User: The target is a STAS/SEC14 domain-containing protein from Marinicauda.

Target sequence: MTDSQSRVDRTYLEDIDAVLVTIEGRREPGDIDVVWPPIIEKLEKHGTHRMILDVRSAHYEFDLTTAIDVFMRVATPLTGLALAIVIRPDQREVGIVMKTATRAFWNEAKLHTSIEEAVDWLDS

Starting minibinder: NKKKKKKSRRELLELLKEFQKAMKSGKGSSKREVRKLFLKLVKEEYEEEEEEEEEEEEEEKKKQ

Modelled complex:
Amino acid sequence: MTDSQSRVDRTYLEDIDAVLVTIEGRREPGDIDVVWPPIIEKLEKHGTHRMILDVRSAHYEFDLTTAIDVFMRVATPLTGLALAIVIRPDQREVGIVMKTATRAFWNEAKLHTSIEEAVDWLDS
Amino acid sequence: NKKKKKKSRRELLELLKEFQKAMKSGKGSSKREVRKLFLKLVKEEYEEEEEEEEEEEEEEKKKQ
Repeated sequence: MTDSQSRVDRTYLEDIDAVLVTIEGRREPGDIDVVWPPIIEKLEKHGTHRMILDVRSAHYEFDLTTAIDVFMRVATPLTGLALAIVIRPDQREVGIVMKTATRAFWNEAKLHTSIEEAVDWLDS
Repeated sequence: NKKKKKKSRRELLELLKEFQKAMKSGKGSSKREVRKLFLKLVKEEYEEEEEEEEEEEEEEKKKQ
């Protein structure tokens, strides 16, 4: 990985007032410290608290301890976020850690298997 | 199973409050204590996800 941010797309979806973040590739535990702040800046820029995080193309080869440390660290300053997490079926464990970390800090989160499900959840 | 679901949800909310209090306090909460609370939350979230999957499958069957 030459630049961890180069494999992260951040797009504001005006129609649903949400930021779509698409994560690709093998992730290192330190990546999140570089990737996360620009996402927060995008949410603030558009004045939205709605986010879709699509990690289906990412590989989080973290053990449970590492995943907890990583995702708790980025979730600590969050509040009022509605986070739709889109995962592959084989990503259930890391997905639940992401969901748990987000919900622990006064946010809403749910796991989905498609962007369509994520959009439906945000609109419900 | 409605009684089980209601109890699990209440336990999850109580754990969330406990975790949030530990994080907000800052004065006695160690990284190890916060991690233990987080692991309990993960376990409860696993149980909630299993219940949601069962409900979604039952609803899909009814619509068929």

All structures and binding effects here, however plausible, are computed rather than measured.

The first round changes the binder's tyrosine 46 to phenylalanine and methionine 23 to arginine. What happens?

Reply: Tyr46, in the second helix, rests on the target's Ile96, and Met23, in the first, on its Phe105. Predicted binding is about the same, so the starting design remains the baseline. Phe46 keeps Ile96 and also reaches the target's Glu93, while Arg23 still lies against Phe105. The ring and arginine's long stem probably preserve the nonpolar packing.

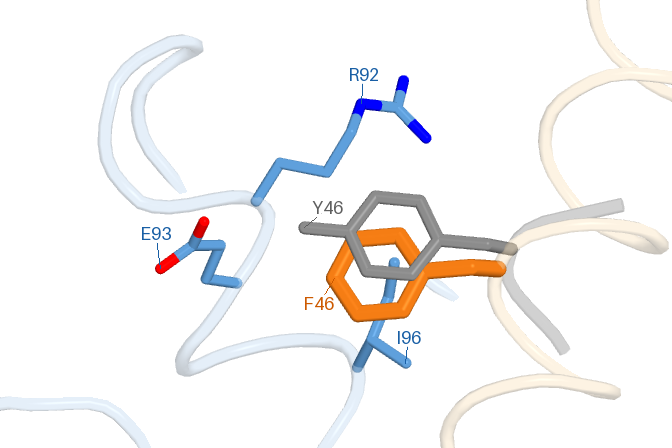
Tyrosine 46 to phenylalanine near the target's Arg92, Glu93 and Ile96, with the old side chain gray, the new one orange and target residues blue. The close-ups each come from a single predicted structure, whose polar contacts are dashed; the discussion ignores those that don't recur across predictions.

User: What about arginine 35 to histidine?

Reply: Arg35, in the second helix, forms a salt bridge with the target's Asp69. By the model, the variant is about as likely to bind, and the baseline stays. His35 gives up the bridge and packs against the target's Ile68. Either the bridge contributes little or the new packing makes up for it.

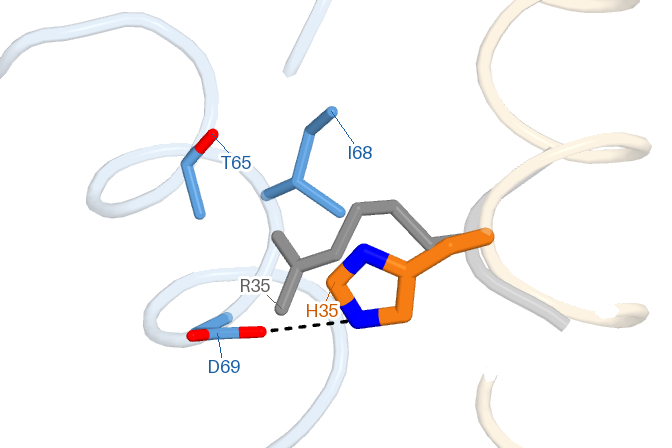
Arginine 35 to histidine, with the target's Thr65, Ile68 and Asp69.

User: And glutamate 48 to leucine with glutamate 49 to glutamine?

Reply: Further along that helix, Glu48 only grazes the target's Lys99 and Arg103, while Glu49 pairs with Lys99 and packs on the target's Ile96 and Leu111. No real change in binding is predicted, and neither substitution is kept. Leu48 finds no lasting contact, and Gln49 hydrogen-bonds to Lys99, suggesting that a neutral polar partner can serve this lysine.

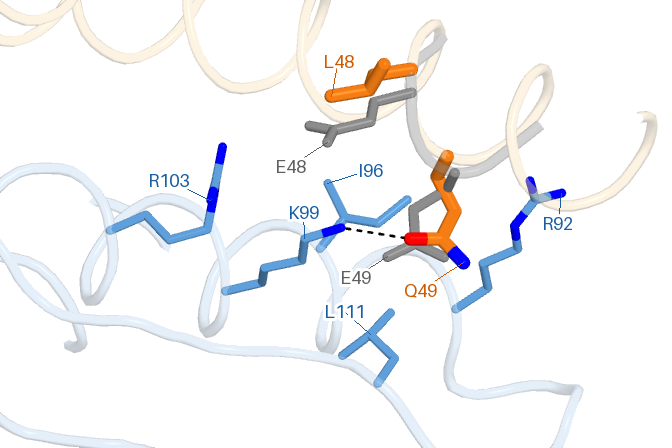
Glutamate 49 to glutamine and glutamate 48 to leucine, with the target's Arg92, Ile96, Lys99, Arg103 and Leu111.

User: How does glutamine 20 to methionine fare with glutamate 45 to alanine?

Reply: Gln20, in the first helix, hydrogen-bonds to the target's Ala104 backbone and to Trp106, on which it also packs. Glu45, in the second, lies against the target's Thr100 and forms salt bridges with Lys99 and Arg103. The pair is predicted to weaken binding and is dropped. The variant cannot be placed reliably, so its contacts are unknown. Both new side chains lack the polar groups behind those bonds, and either loss could matter.

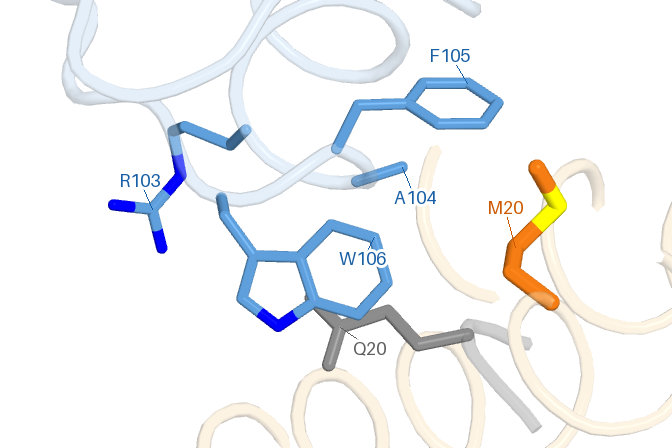
Glutamine 20 to methionine, overlaid on the baseline pose, with the target's Arg103, Ala104, Phe105 and Trp106.

User: Suppose the substitutions are glutamine 20 to lysine and glutamate 49 to proline.

Reply: Gln20 bonds to the target's Ala104 and Trp106, and Glu49 to its Lys99. This variant is less likely to bind, by the model, so the baseline holds. Its position on the target is uncertain. Proline may disrupt the second helix, and lysine may be a poor substitute for glutamine's amide, but the two effects cannot be separated.

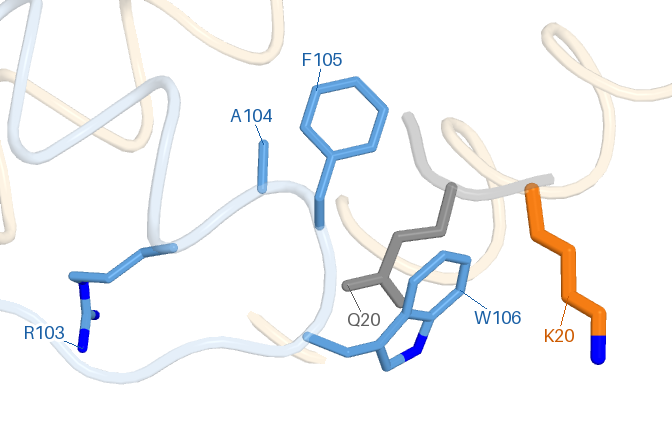
Glutamine 20 to lysine, overlaid on the baseline pose, with the target's Arg103, Ala104, Phe105 and Trp106.

User: What about tyrosine 46 to glutamate with glutamate 49 to lysine?

Reply: Both old residues cover the target's Ile96, and Glu49 also pairs with its Lys99. Weaker binding is predicted, and the pair is discarded. With no dependable pose, the reasons are guesses: Glu46 swaps a ring for a charge beside a nonpolar side chain, and Lys49 could repel Lys99.

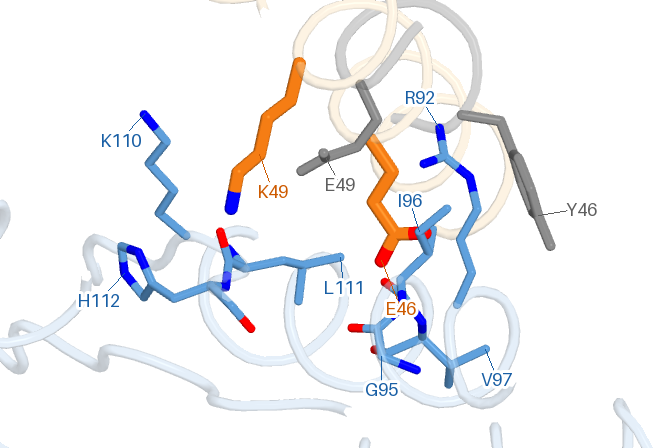
Glutamate 49 to lysine and tyrosine 46 to glutamate, overlaid on the baseline pose, with target residues including Arg92, Ile96 and Leu111.

User: And glutamate 48 to lysine with glutamate 53 to proline?

Reply: Glu48 sits at the fringe of the target's Lys99 and Arg103, and Glu53 forms a salt bridge with its Arg92. By the model, binding becomes less likely, leaving the baseline unchanged. No clear binding arrangement emerges. Lys48 would bring positive charge toward a positive patch, while Pro53 removes an acid and may bend the helix.

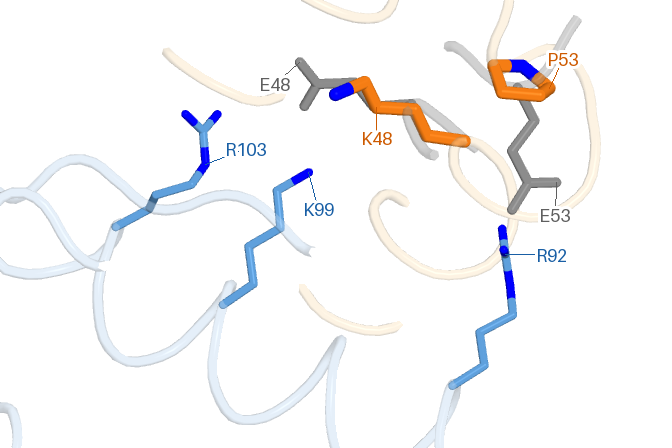
Glutamate 48 to lysine and glutamate 53 to proline, overlaid on the baseline pose, with the target's Arg92, Lys99 and Arg103.

User: What comes of phenylalanine 38 to asparagine with tyrosine 46 to glutamine?

Reply: Phe38, in the second helix, nestles among the target's Ile68, Met72, Val97, Thr100 and Ala101, and Tyr46 rests on its Ile96. These substitutions are predicted to weaken binding and are not kept. The variant has no trustworthy pose, but replacing two rings with smaller polar amides plausibly strips away nonpolar packing.

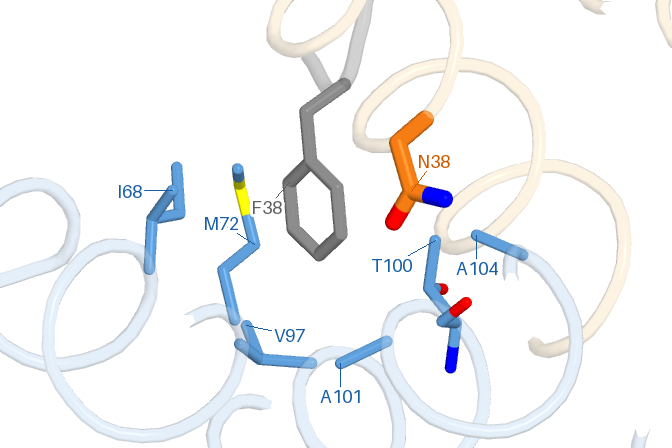
Phenylalanine 38 to asparagine, overlaid on the baseline pose, with the target's Ile68, Met72, Val97, Thr100, Ala101 and Ala104.

User: How about methionine 23 to arginine with glutamate 50 to aspartate?

Reply: Met23 packs on the target's Phe105, and Glu50, in the second helix, hardly reaches its Arg92. The variant is more likely to bind, by the model, and becomes the baseline. Arg23 keeps Phe105, and Asp50 forms a salt bridge with Arg92. Elsewhere, the binder's Val34 meets the target's Met72, and Gln20 loses its hydrogen bond to the target's Trp106. The shorter acid may position its charge better, though neither substitution is tried alone.

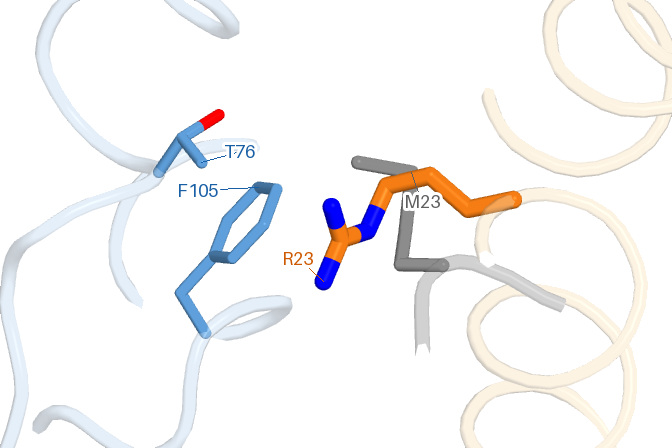
Methionine 23 to arginine, with the target's Thr76 and Phe105.

User: What does leucine 16 to threonine do?

Reply: Leu16, in the first helix, touches the target's Ala104. The substitution is predicted to strengthen binding and joins the baseline. Thr16 packs on both Ala104 and Trp106 of the target, while the binder's Leu13 gains Trp106 and its Gln20 gains Phe105. A smaller side chain seems to let the helix settle against these target rings.

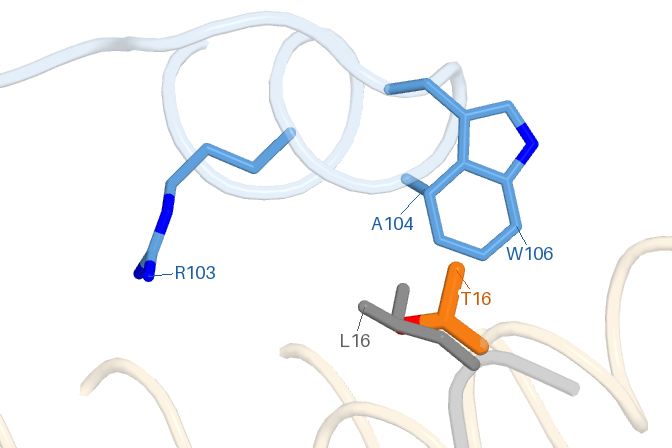
Leucine 16 to threonine, with the target's Arg103, Ala104 and Trp106.

User: And leucine 12 to threonine with phenylalanine 38 to tryptophan?

Reply: Leu12, in the first helix, just brushes the target's Arg103, whereas Phe38 fills the hollow around its Ile68 and Met72. By the model, this variant is far less likely to bind, and it is set aside. Thr12 makes no stable contact. Trp38 keeps the target's Ile68, Thr100 and Ala101 but loses Met72 and Val97, although the binder's Glu53 regains its bridge to the target's Arg92. Tryptophan may be too bulky, but Thr12 could share the blame.

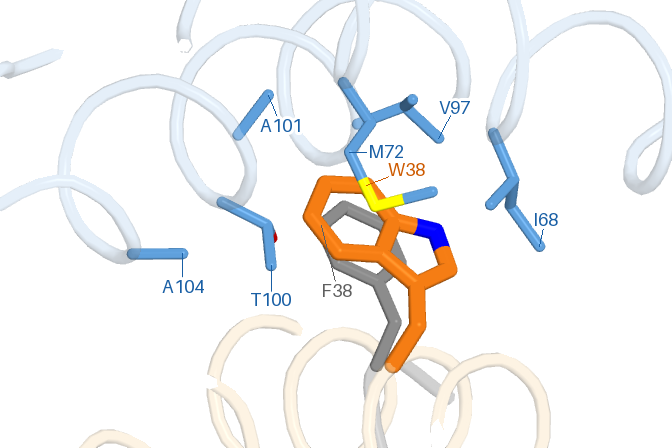
Phenylalanine 38 to tryptophan, with the target's Ile68, Met72, Val97, Thr100, Ala101 and Ala104.

User: What about phenylalanine 19 to glutamate with leucine 41 to isoleucine?

Reply: Phe19, in the first helix, packs on the target's Met72, Ala104 and Phe105. Leu41, in the second, skims its Thr100 and Ala104. Predicted binding weakens sharply, so the baseline stands. Ile41 packs on Thr100, and Glu19 keeps Met72 and Phe105 but loses Ala104. Neighboring binder contacts rearrange, with Gln20 losing its hold on the target's Ala104 and Phe105. A charge on this nonpolar surface is the likelier cause, though it is not isolated.

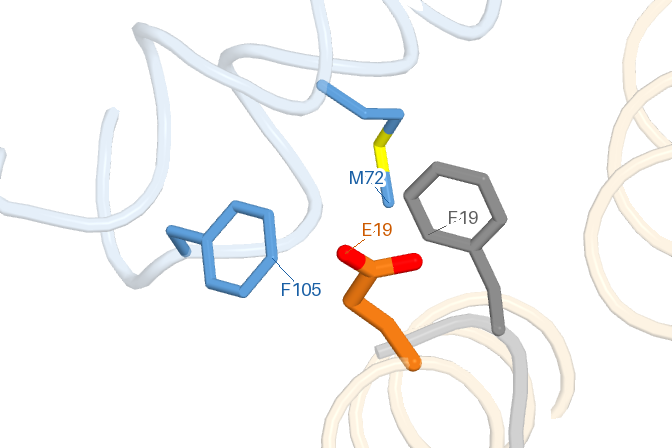
Phenylalanine 19 to glutamate, with the old binder overlaid on the new pose and the target's Met72 and Phe105 shown.

User: How does valine 34 to alanine fare?

Reply: Val34, in the second helix, touches the target's Met72. The model finds binding about equally likely, and valine stays. Ala34 has no steady contact, while the binder's Glu48 and Glu53 gain salt bridges to the target's Lys99 and Arg92. The valine contact appears dispensable.

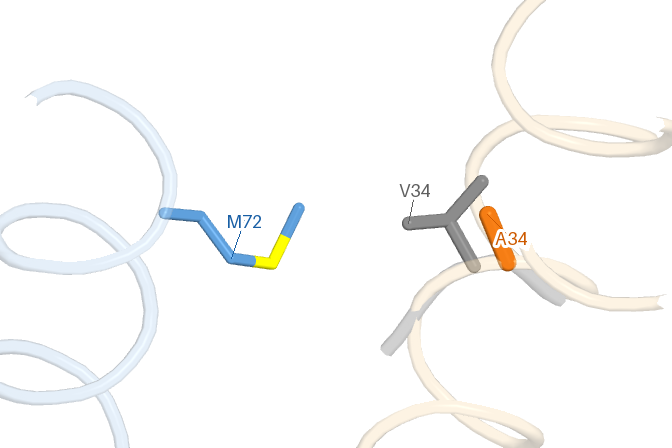
Valine 34 to alanine, with the target's Met72.

User: And threonine 16 to leucine with valine 34 to leucine?

Reply: Thr16 lies against the target's Ala104 and Trp106, and Val34 against its Met72. Together the substitutions are predicted to weaken binding greatly, and both are dropped. Leu16 touches the target's Arg103 and Ala104 but not Trp106, and Leu34 has no lasting partner. The binder's Leu13 and Gln20 lose the ring contacts that came with threonine. That fits a preference for a small residue at 16, though Leu34 may add to the loss.

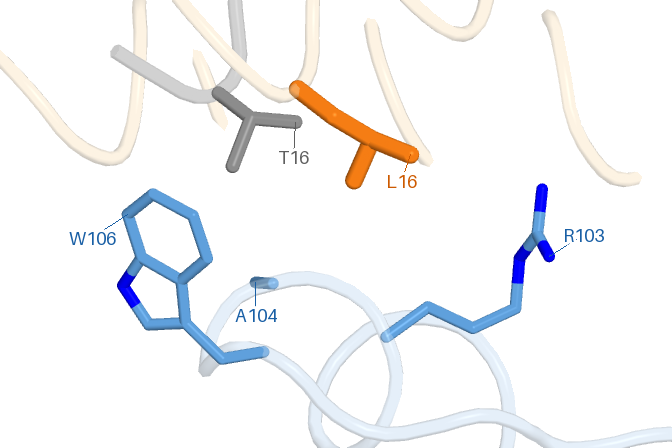
Threonine 16 to leucine, with the target's Arg103, Ala104 and Trp106.

User: What happens with glutamate 45 to asparagine and glutamate 49 to glutamine?

Reply: Glu45 packs on the target's Thr100 and forms salt bridges with Lys99 and Arg103. Glu49 also pairs with Lys99 and touches the target's Ile96 and Leu111. Stronger binding is predicted, making this the new baseline. Asn45 hydrogen-bonds to Thr100 and Arg103, and Gln49 to Lys99 while retaining Ile96. The binder's Glu48 now pairs with Lys99, and its Glu53 with the target's Arg92. Amides may keep polar contacts while easing repulsion among the binder's acids, but the credit belongs to the pair.

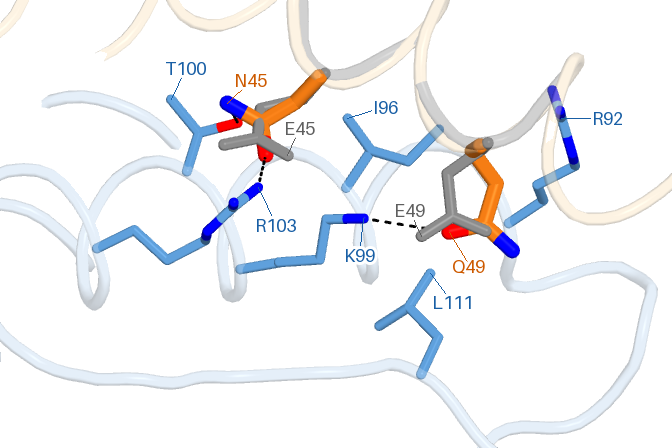
Glutamate 45 to asparagine and glutamate 49 to glutamine, with the target's Arg92, Ile96, Lys99, Thr100, Arg103 and Leu111.

User: What about leucine 13 to tyrosine with glutamine 20 to asparagine?

Reply: Leu13 rests on the target's Trp106. Gln20 packs on the target's Phe105 and Trp106 and bonds to its Ala104 backbone. Predicted binding is essentially unchanged, so the baseline remains. Tyr13 still covers Trp106, and Asn20 keeps the backbone bond but loses the ring contacts, hinting that the amide's bond matters more than its length.

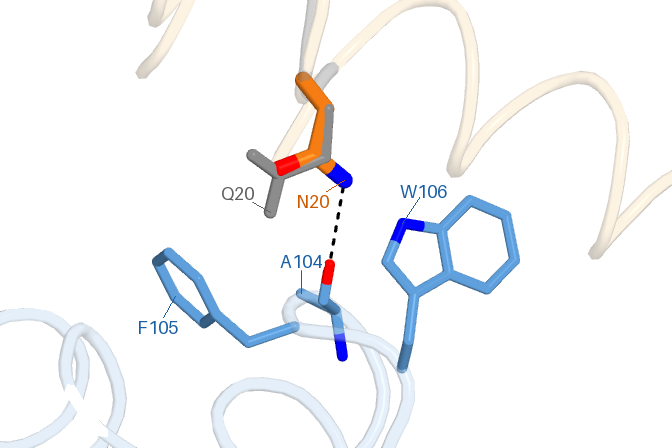
Glutamine 20 to asparagine, with the target's Ala104, Phe105 and Trp106.

User: Which design is best overall?

Reply: The one combining leucine 16 to threonine, methionine 23 to arginine, glutamate 45 to asparagine, glutamate 49 to glutamine and glutamate 50 to aspartate. By the model, it is far more likely to bind than the start, and its interface is confidently predicted.

Final sequence: NKKKKKKSRRELLELTKEFQKARKSGKGSSKREVRKLFLKLVKENYEEQDEEEEEEEEEEKKKQ

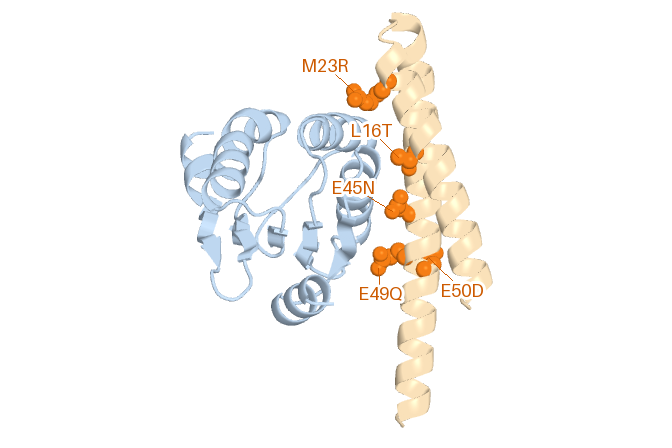
The final complex, with the target pale blue, the binder pale orange and side chains that differ from the start as orange spheres.

User: What does this target want from a binder?

Reply: The predictions favor a nonpolar center, with binder Phe38 among the target's Ile68, Met72 and Val97, binder Phe19 against its Met72 and Phe105, and a ring at 46 over its Ile96. Along the target's Ala104 to Trp106, they favor a small threonine at binder position 16 and an amide at 20 that bonds to the backbone. Facing the target's Arg92, Lys99 and Arg103, they favor amides at 45 and 49 with acids at 48, 50 and 53. Binder positions 13, 23 and 35 tolerate the alternatives tried, and 34 accepts alanine.

The cautions are less certain because they come from paired substitutions. The predictions argue against polar replacements for the rings at 19, 38 and 46, extra bulk at 16 or 38, losing the amide at 20, lysines facing the target's positive patch, and prolines in the second helix.